# Fitting an antibody to ribonuclease VapC

The surface this antibody covers on ribonuclease VapC is a patch of helices and loops, where aromatic side chains lie among arginines and aspartates.

Target sequence: MIVDTSAVIAILFFEPEADEFFDHLASERAVMSAASYVECSVVTDRATTDRFRRPVNPSDLRAYTRRAVDRIVTDLDILISPVTREQADLARTAHRLYGAGSGSPARLNFGDCFSYALAKDTDQPLLYKGTDFDHTDVRIFRR

Starting antibody Fv: VH: QVQLVQSGAEVKKPGSSVKVSCKASGGTFDDLVISWVRQAPGQGLEWMGGIRIFFLLTNYAQKFQGRVTITADESSAYMELSSLRSEDTAVYYCATNEDFALNRLFDYWGQGTLVTVSS VL: DIQMTQSPSTLSASVGDRVTITCRASQNASNRVAWYQQKPGKAPNLLIYKISSLQTGVPSRFSGSGSGTEFTLTISSLQPDDLATYYCQQTRKNATFGQGTKVEVK

Co-folded model of the target and the binder:
């Protein structure tokens, strides 16, 4: 299966979907686009501590979340796949069809397009949080 | 390697509370998830709850919801059990692992703390 | 909650015997199943996680198998050091242990 950034972030921050996503990633071989792996850092570098009981300074939070993402990737044997020329072309098409400004209810952002591209290129289902990919032609990993 | 050292044995009366400490060393404390597991004499293991240290985020077994409170400071976790009954007589263990994804899997254990509840 | 029912409660075996302990989950436990060994007066030791992965330092005579709701711990040739109580654990929903299996010398 292909794993989107949103699924890894859900596990990291203990969102309601976290246990379900962890179970799927622990039981099957998962592949993540290198672009999605970078997006994990983009998301965690901007994270805030507003929802936690303990005040944590932003530098400590960023250091922790980077370690935690790498631990999740390692512990679940998630393969980080390089972005190929073919995947870049698929991502450009995804942005045109489903991206912001396309008119599609999907409204895929930059990172989403690479998860889409890897799933299409490999013909594998995509594990993600939310509904954005529901409005695309990518196969969806059942929850 | 993580090492967990617990506070000493306690004798308590029914209706009182007990607070057991678990001091961690030999690792990055903030990365740990520390759980509490008890074992009544001659009986099996029972998970009570745990804490993700970095966020101070707790999760409790339904059986203990409302009676157990798990907290932490810079190097130690604590488990407080209130409204003690004779059936709470047990050895109380703290346990952890460094594997974030396997946060309920216990490869490091404290030595155990005997809590005796008697009239 | 997922309940774990472990059998047998007590098992008598000779050194060299093949020992099999079974654990049944009340609902699908996925691959979130572990096995622990506990000797008298000591804390439990992790033997196996994710159904069949051996923890570092655990002898190869220990193995785990199963899927869905039925899981098995096997000791291929029982040694004197293996006389202990064994517990299965599911970690899919909270953590729940089996009741334990005491392995004794015949």
């Amino acid at each position: 299966m292909i794993v989107d950034t949103s699924a890894v972030i859900a596990i990291l921050f203990f969102e309601p979907e976290a246990d379900e996503f962890f179970d799927h990633l622990a039981s099957e071989r998962a592949v993540m686009s290198a672009a999605s792996y970078v997006e994990c850092s983009v998301v965690t570098d901007r994270a805030t501590t507003d929802r936690f009981r303990r005040p944590v300074n932003p530098s400590d939070l960023r250091a922790y979340t980077r370690r935690a993402v790498d631990r999740i990737v390692t512990d679940l044997d998630i393969l980080i796949s390089p972005v190929t020329r073919e995947q870049a072309d698929l991502a450009r098409t995804a942005h045109r069809l489903y991206g912001a400004g396309s008119g599609s209810p999907a409204r895929l952002n930059f990172g989403d397009c690479f998860s889409y591209a890897l799933a299409k290129d490999t013909d594998q289902p995509l594990l993600y949080k939310g509904t954005d990919f529901d409005h695309t032609d990518v196969r969806i990993f059942r929850r | 390697q993580v090492q967990l050292v617990q506070s000493g044995a306690e004798v308590k009366k029914p209706g009182s509370s007990v607070k057991v400490s678990c001091k961690a060393s030999g690792g990055t404390f903030d990365d740990l998830v520390i759980s509490w597991v008890r074992q009544a004499p001659g009986q099996g293991l029972e998970w009570m709850g745990g804490i993700r240290i970095f966020f101070l985020l707790t999760n409790y077994a339904q059986k203990f919801q409302g009676r157990v409170t798990i907290t932490a400071d810079e190097s130690s976790a604590y488990m407080e059990l209130s409204s003690l009954r004779s059936e709470d007589t047990a050895v109380y263990y703290c346990a952890t692992n460094e594997d974030f994804a396997l946060n309920r899997l216990f490869d490091y254990w404290g030595q155990g703390t005997l809590v005796t509840v008697s009239s | 909650d997922i309940q774990m029912t472990q059998s047998p409660s007590t098992l008598s075996a000779s050194v060299g015997d093949r020992v099999t302990i079974t654990c049944r989950a009340s609902q699908n436990a996925s691959n979130r199943v572990a096995w622990y060994q506990q000797k008298p007066g000591k804390a439990p030791n992790l033997l196996i996680y994710k159904i069949s992965s051996l923890q570092t330092g655990v002898p190869s005579r220990f193995s785990g198998s199963g899927s869905g709701t039925e899981f098995t711990l096997t000791i291929s040739s029982l040694q004197p050091d293996d006389l202990a109580t064994y517990y299965c654990q599911q970690t899919r929903k909270n953590a729940t242990f089996g009741q334990g299996t005491k392995v004794e010398v015949k």

Numbering runs sequentially along each chain. Antibody residues carry the label VH or VL, and unlabelled residues belong to the target. Initially, CDR-H2 covers Phe13, Phe14 and Tyr64, CDR-H3 reaches Phe22, and two VL arginines pair with Asp23.

Structures and effects on binding all come from computation rather than measurement. Each step modifies the current lead, the best design so far, and is compared with it.

## Step 1: VH Phe55Tyr and VL Arg92His

Problem: What happens when CDR-H2 gains a hydroxyl and CDR-L3 trades arginine for histidine?

Solution: The modelled interaction gets weaker. VH Phe55 touches Phe13, Phe14, Phe52 and Tyr64, whereas the tyrosine meets Leu12 and Ile72 in a shifted pose. VL His92 loses the salt bridge to Asp23. Either that loss or a hydroxyl in hydrophobic surroundings could be responsible.

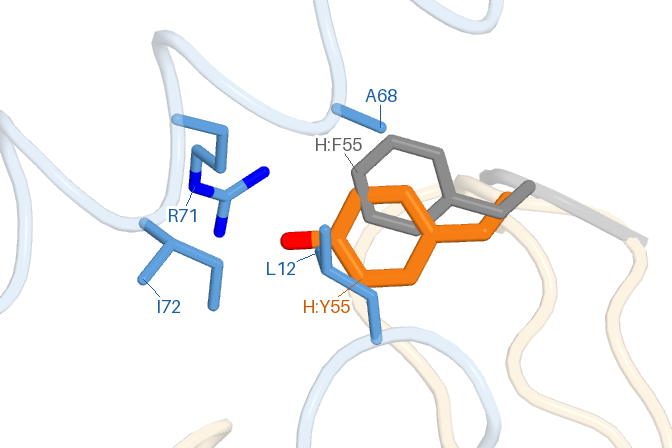
VH Phe55Tyr near Leu12 and Ile72, with the old binder overlaid on the new pose, the old side chain gray, the new orange and target residues blue. Here and below, any dashes link polar atoms that lie close in one sampled model; a bond that most other predictions lack is treated as absent in the text.

## Step 2: VH Phe54Leu and VH Phe100Ile

Problem: How do branched side chains compare with rings in CDR-H2 and CDR-H3?

Solution: The predicted effect is negative. VH Phe54 rests against Val56, Asp60, Leu61 and Tyr64, and VH Phe100 against Tyr64 and Arg71. The variant cannot be placed reliably, so its contacts offer no explanation.

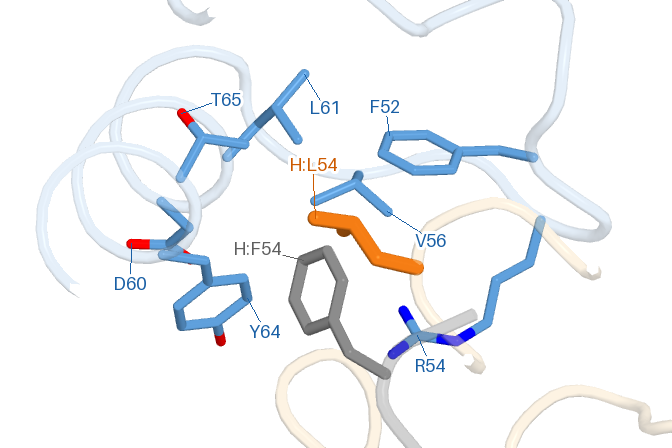
VH Phe54Leu beside Val56, Asp60, Leu61 and Tyr64.

## Step 3: VH Phe54Met and VL Asn31Thr

Problem: What follows from methionine in CDR-H2 and threonine in CDR-L1?

Solution: The modelled interaction gets much stronger, and this becomes the current lead. VH Met54 keeps only Tyr64 of the ring's partners and adds Ala68, while VL Thr31 gives up a hydrogen bond to the Ala26 backbone. The pose shifts, shedding contacts with Arg54. VH Asp30 now hydrogen-bonds to Tyr64, VH Asp31 pairs with Arg71, and VH Arg52 bonds to the Leu12 backbone. Flexible methionine may permit this reseating, though neither replacement is tested alone.

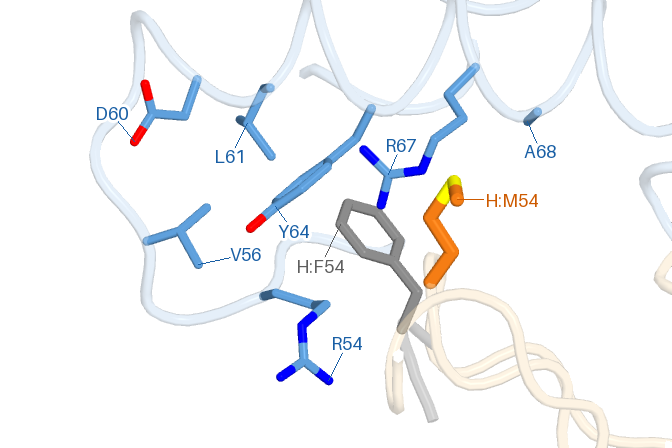
VH Phe54Met among Val56, Leu61, Tyr64 and Ala68.

## Step 4: VL Arg92Gly and VL Lys93Arg

Problem: What if CDR-L3 loses an arginine and gains one next door?

Solution: The predicted effect is positive, and both replacements are kept. VL Gly92 forfeits the Asp23 salt bridge. However, where lysine only grazes Asp19, VL Arg93 lies along Phe14, Glu15, Pro16 and Asp19. It hydrogen-bonds to the backbones of the first two, and its own backbone bonds to Asp19. The pose shifts again, perhaps eased by glycine's flexibility.

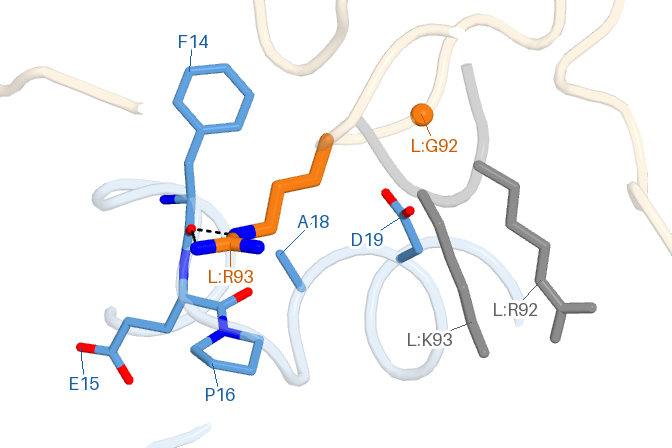
VL Lys93Arg and VL Arg92Gly near Phe14, Glu15 and Asp19, with the old binder overlaid on the new pose.

## Step 5: VH Thr28His and VH Leu56Phe

Problem: What do added rings in CDR-H1 and CDR-H2 do?

Solution: Predicted binding is essentially unchanged, so the current lead stays. VH Thr28 brushes Arg67, and histidine finds no lasting partner. VH Phe56 reaches Arg53 where leucine has no stable contact, apparently to little benefit.

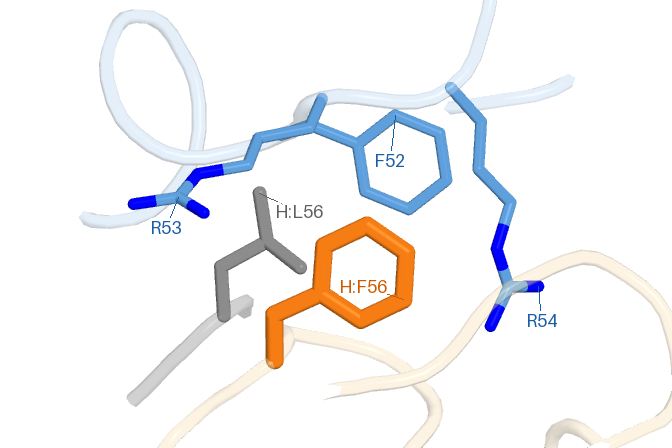
VH Leu56Phe beside Phe52, Arg53 and Arg54.

## Step 6: VH Phe55Leu and VH Leu57Val

Problem: How does CDR-H2 fare with two smaller hydrophobic residues?

Solution: The modelled interaction strengthens, and the pair joins the current lead. VH Leu55 retains Leu12, Thr44 and Thr48, releases Phe13, and adds Thr65 and Ala68. VH Val57 keeps Phe13 and gains Phe14 and Arg51. Nearby, VH Arg52 adds a hydrogen bond to the Ile11 backbone. Less bulk plausibly lets the loop settle closer to the helices.

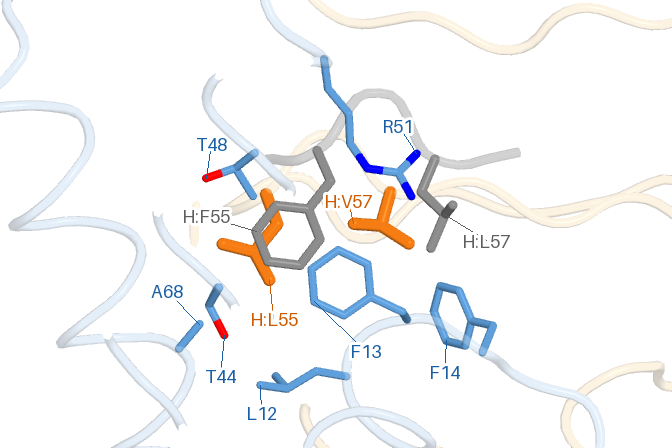
VH Phe55Leu and VH Leu57Val among Leu12, Phe13, Phe14, Thr48 and Arg51.

## Step 7: VH Leu56Asp and VH Phe100Leu

Problem: What comes of an acid in CDR-H2 and leucine in CDR-H3?

Solution: The predicted effect is neutral, and neither is adopted. VH Asp56 exchanges contact with Phe52 for a salt bridge to Arg53. VH Leu100 leaves Ile72 and picks up Tyr64 and Arg67. Elsewhere, VH Asp31 loses its bridge to Arg71, so gains and losses may cancel.

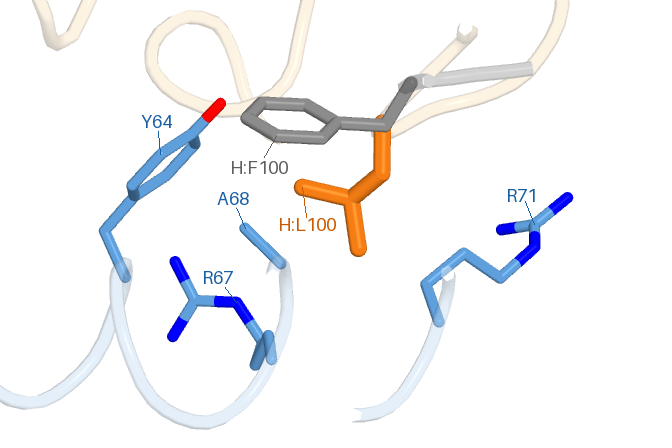
VH Phe100Leu near Tyr64, Arg67, Ala68 and Arg71, with the old binder overlaid on the new pose.

## Step 8: VH Asp30Asn and VH Arg52Lys

Problem: What do conservative replacements in CDR-H1 and CDR-H2 bring?

Solution: They weaken the modelled interaction. VH Asp30 bonds to Tyr64 and pairs with Arg67, but neutral asparagine hardly reaches either. VH Lys52 preserves the bonds to the Ile11 and Leu12 backbones while losing its packing against Leu12. Both charge and fit may contribute.

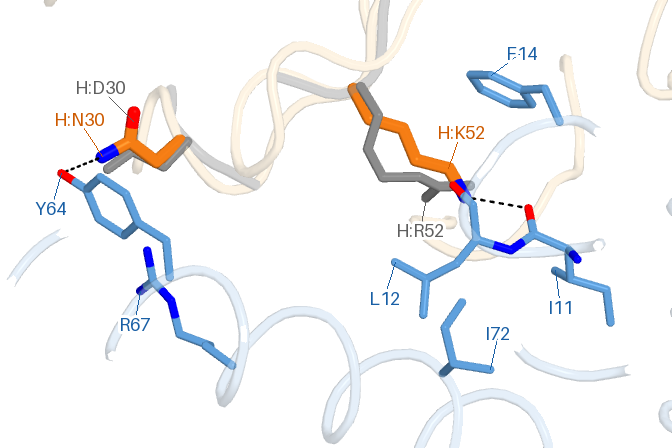
VH Arg52Lys and VH Asp30Asn with Ile11, Leu12, Tyr64 and Arg67.

## Step 9: VH Asn103Val and VH Arg104Asn

Problem: What if CDR-H3 becomes more hydrophobic and sheds a positive charge?

Solution: The modelled interaction holds about steady, leaving the current lead in place. VH Asn103 touches Phe22, whereas valine touches Phe14. That may compensate for VH Asn104 giving up the arginine's contact with Phe14.

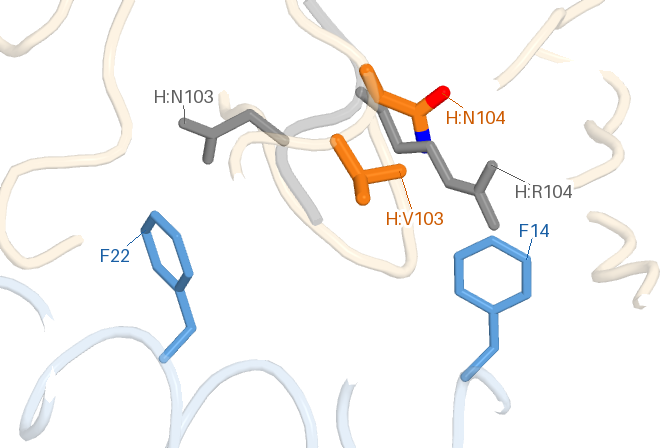
VH Asn103Val and VH Arg104Asn beside Phe14 and Phe22.

## Step 10: VH Val57Pro and VH Asn59Asp

Problem: How does CDR-H2 respond to proline and aspartate?

Solution: A negative effect is predicted. Both positions still touch Phe14, but VH Pro57 loses Phe13 and Arg51. The loop makes new contacts with Arg53, while VH Arg52 loses its bond to Ile11. Proline's constrained backbone may be reshaping the loop.

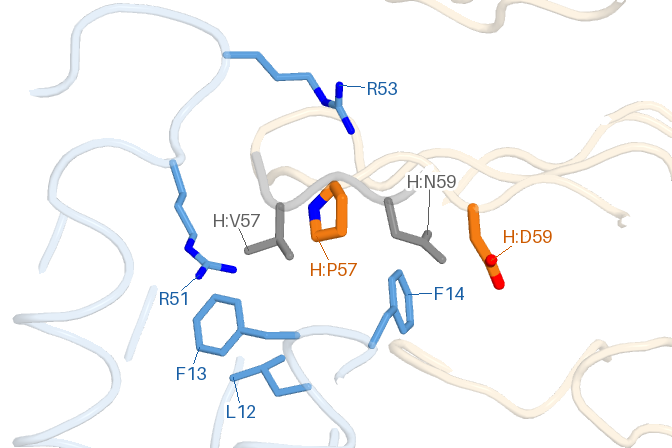
VH Val57Pro and VH Asn59Asp near Phe13, Phe14, Arg51 and Arg53.

## Step 11: VH Asn59Tyr and VL Arg93Pro

Problem: What results from tyrosine in CDR-H2 and proline in CDR-L3?

Solution: The modelled interaction gets far weaker. VH Tyr59 touches Phe14, as asparagine does. VL Pro93 meets only Asp19, losing all the arginine's hydrogen bonds and its packing along Phe14 to Pro16. Proline has no hydrogen-bond donor in its side chain or backbone, making it the likelier cause.

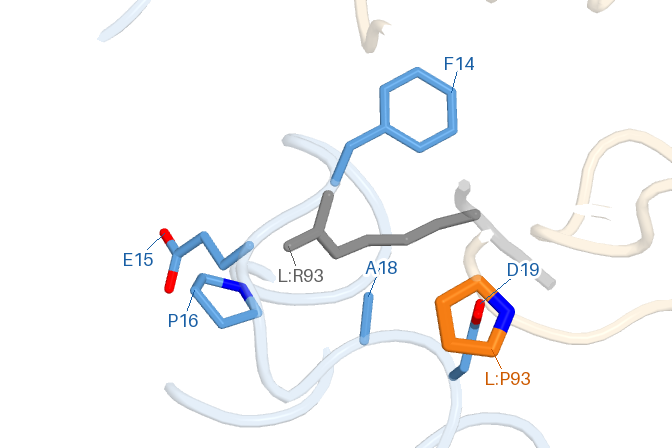
VL Arg93Pro beside Phe14, Glu15, Pro16 and Asp19.

## Step 12: VH Arg104Tyr and VL Arg93Tyr

Problem: How do tyrosines compare with arginines in CDR-H3 and CDR-L3?

Solution: Here the predicted effect is negative. VH Tyr104 still touches Phe14, and VL Tyr93 preserves the arginine's packing and backbone bond to Asp19. The bonds to the Phe14 and Glu15 backbones disappear, suggesting that covering this loop is only part of what VL Arg93 provides.

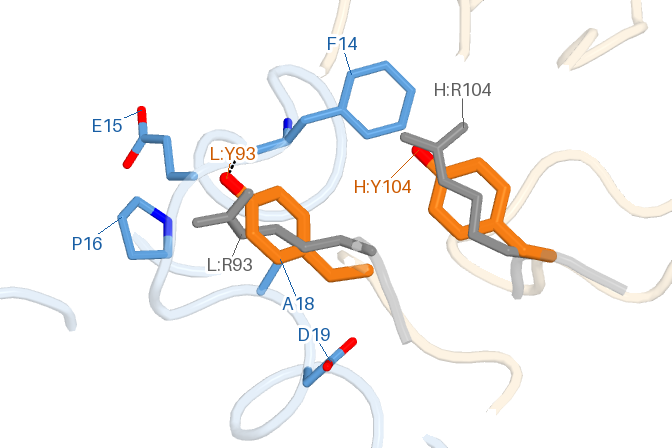
VL Arg93Tyr and VH Arg104Tyr with Phe14, Glu15, Pro16 and Asp19.

## Step 13: VH Arg104Thr and VL Arg32Gly

Problem: What happens when small residues replace arginines in CDR-H3 and CDR-L1?

Solution: The modelled interaction weakens. VH Thr104 lets go of Phe14, and VL Gly32 loses both contact with Asp19 and a salt bridge to Asp23. Since step 9 tolerates removing VH Arg104, albeit with possible compensation, the VL loss seems more important.

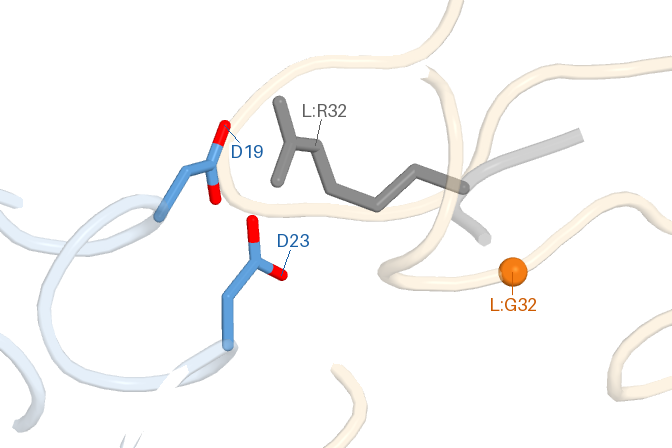
VL Arg32Gly opposite Asp19 and Asp23.

## Step 14: VH Arg52Lys and VH Phe100Leu

Problem: How do these earlier CDR-H2 and CDR-H3 replacements behave together?

Solution: Their predicted effect is negative. VH Lys52 keeps the arginine's contacts, while VH Leu100 loses Ile72 and bonds to Asp75 through its backbone. The contacts give no clear explanation, though both variants containing this lysine fall behind.

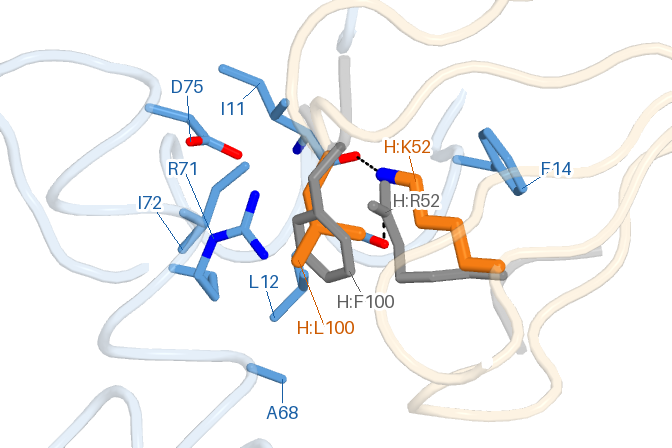
VH Arg52Lys and VH Phe100Leu among Ile11, Leu12, Ile72 and Asp75.

## Step 15: VL Ser30Thr and VL Gly92Asp

Problem: What do an extra methyl in CDR-L1 and an acid in CDR-L3 change?

Solution: The result is a weaker modelled interaction. VL Thr30 loses serine's hydrogen bond to Asp23. VL Gly92 only skims Asp19, but aspartate places a like charge close to it, and neighbouring VL Arg93 loses its bond to Phe14. Repulsion may disturb the loop.

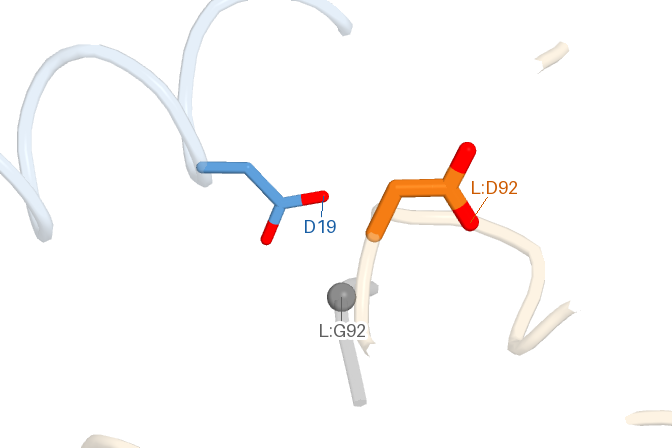
VL Gly92Asp beside Asp19.

## The resulting design

The best design comes from step 6, with a much stronger modelled interaction than the start and a confidently predicted interface. It carries Phe54Met, Phe55Leu and Leu57Val in VH, and Asn31Thr, Arg92Gly and Lys93Arg in VL.

Final sequence: VH: QVQLVQSGAEVKKPGSSVKVSCKASGGTFDDLVISWVRQAPGQGLEWMGGIRIMLLVTNYAQKFQGRVTITADESSAYMELSSLRSEDTAVYYCATNEDFALNRLFDYWGQGTLVTVSS VL: DIQMTQSPSTLSASVGDRVTITCRASQNASTRVAWYQQKPGKAPNLLIYKISSLQTGVPSRFSGSGSGTEFTLTISSLQPDDLATYYCQQTGRNATFGQGTKVEVK

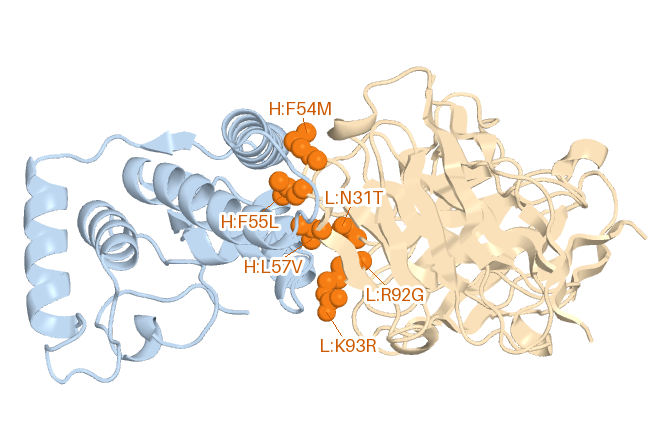
The whole complex, with the target pale blue, the binder pale orange and side chains that differ from the start as orange spheres.

## What this target wants

Because replacements come in pairs, individual preferences are inferences. In CDR-H2, the predictions favor non-aromatic hydrophobic residues: VH Met54 against Tyr64 and Ala68, VH Leu55 among Leu12, Thr44 and Thr48, and VH Val57 against Phe13 and Phe14. In CDR-H3, VH Phe100 covers Ile72 and VH Leu102 spans Phe14 and Phe22.

They also favor VH Arg52 and VL Arg93, whose side chains can donate several hydrogen bonds to the target backbone between Ile11 and Glu15. Complementary polar groups complete the interface: VH Asp30 and VH Asp31 face the basic patch of Arg67 and Arg71, while VL Ser30 and VL Arg32 hold Asp23.

VH positions 28, 56 and 103 appear more tolerant. The predictions discourage proline at VH 57 or VL 93, an acid at VL 92 near Asp19, lysine at VH 52, and removing the charge of VH Asp30 or VL Arg32.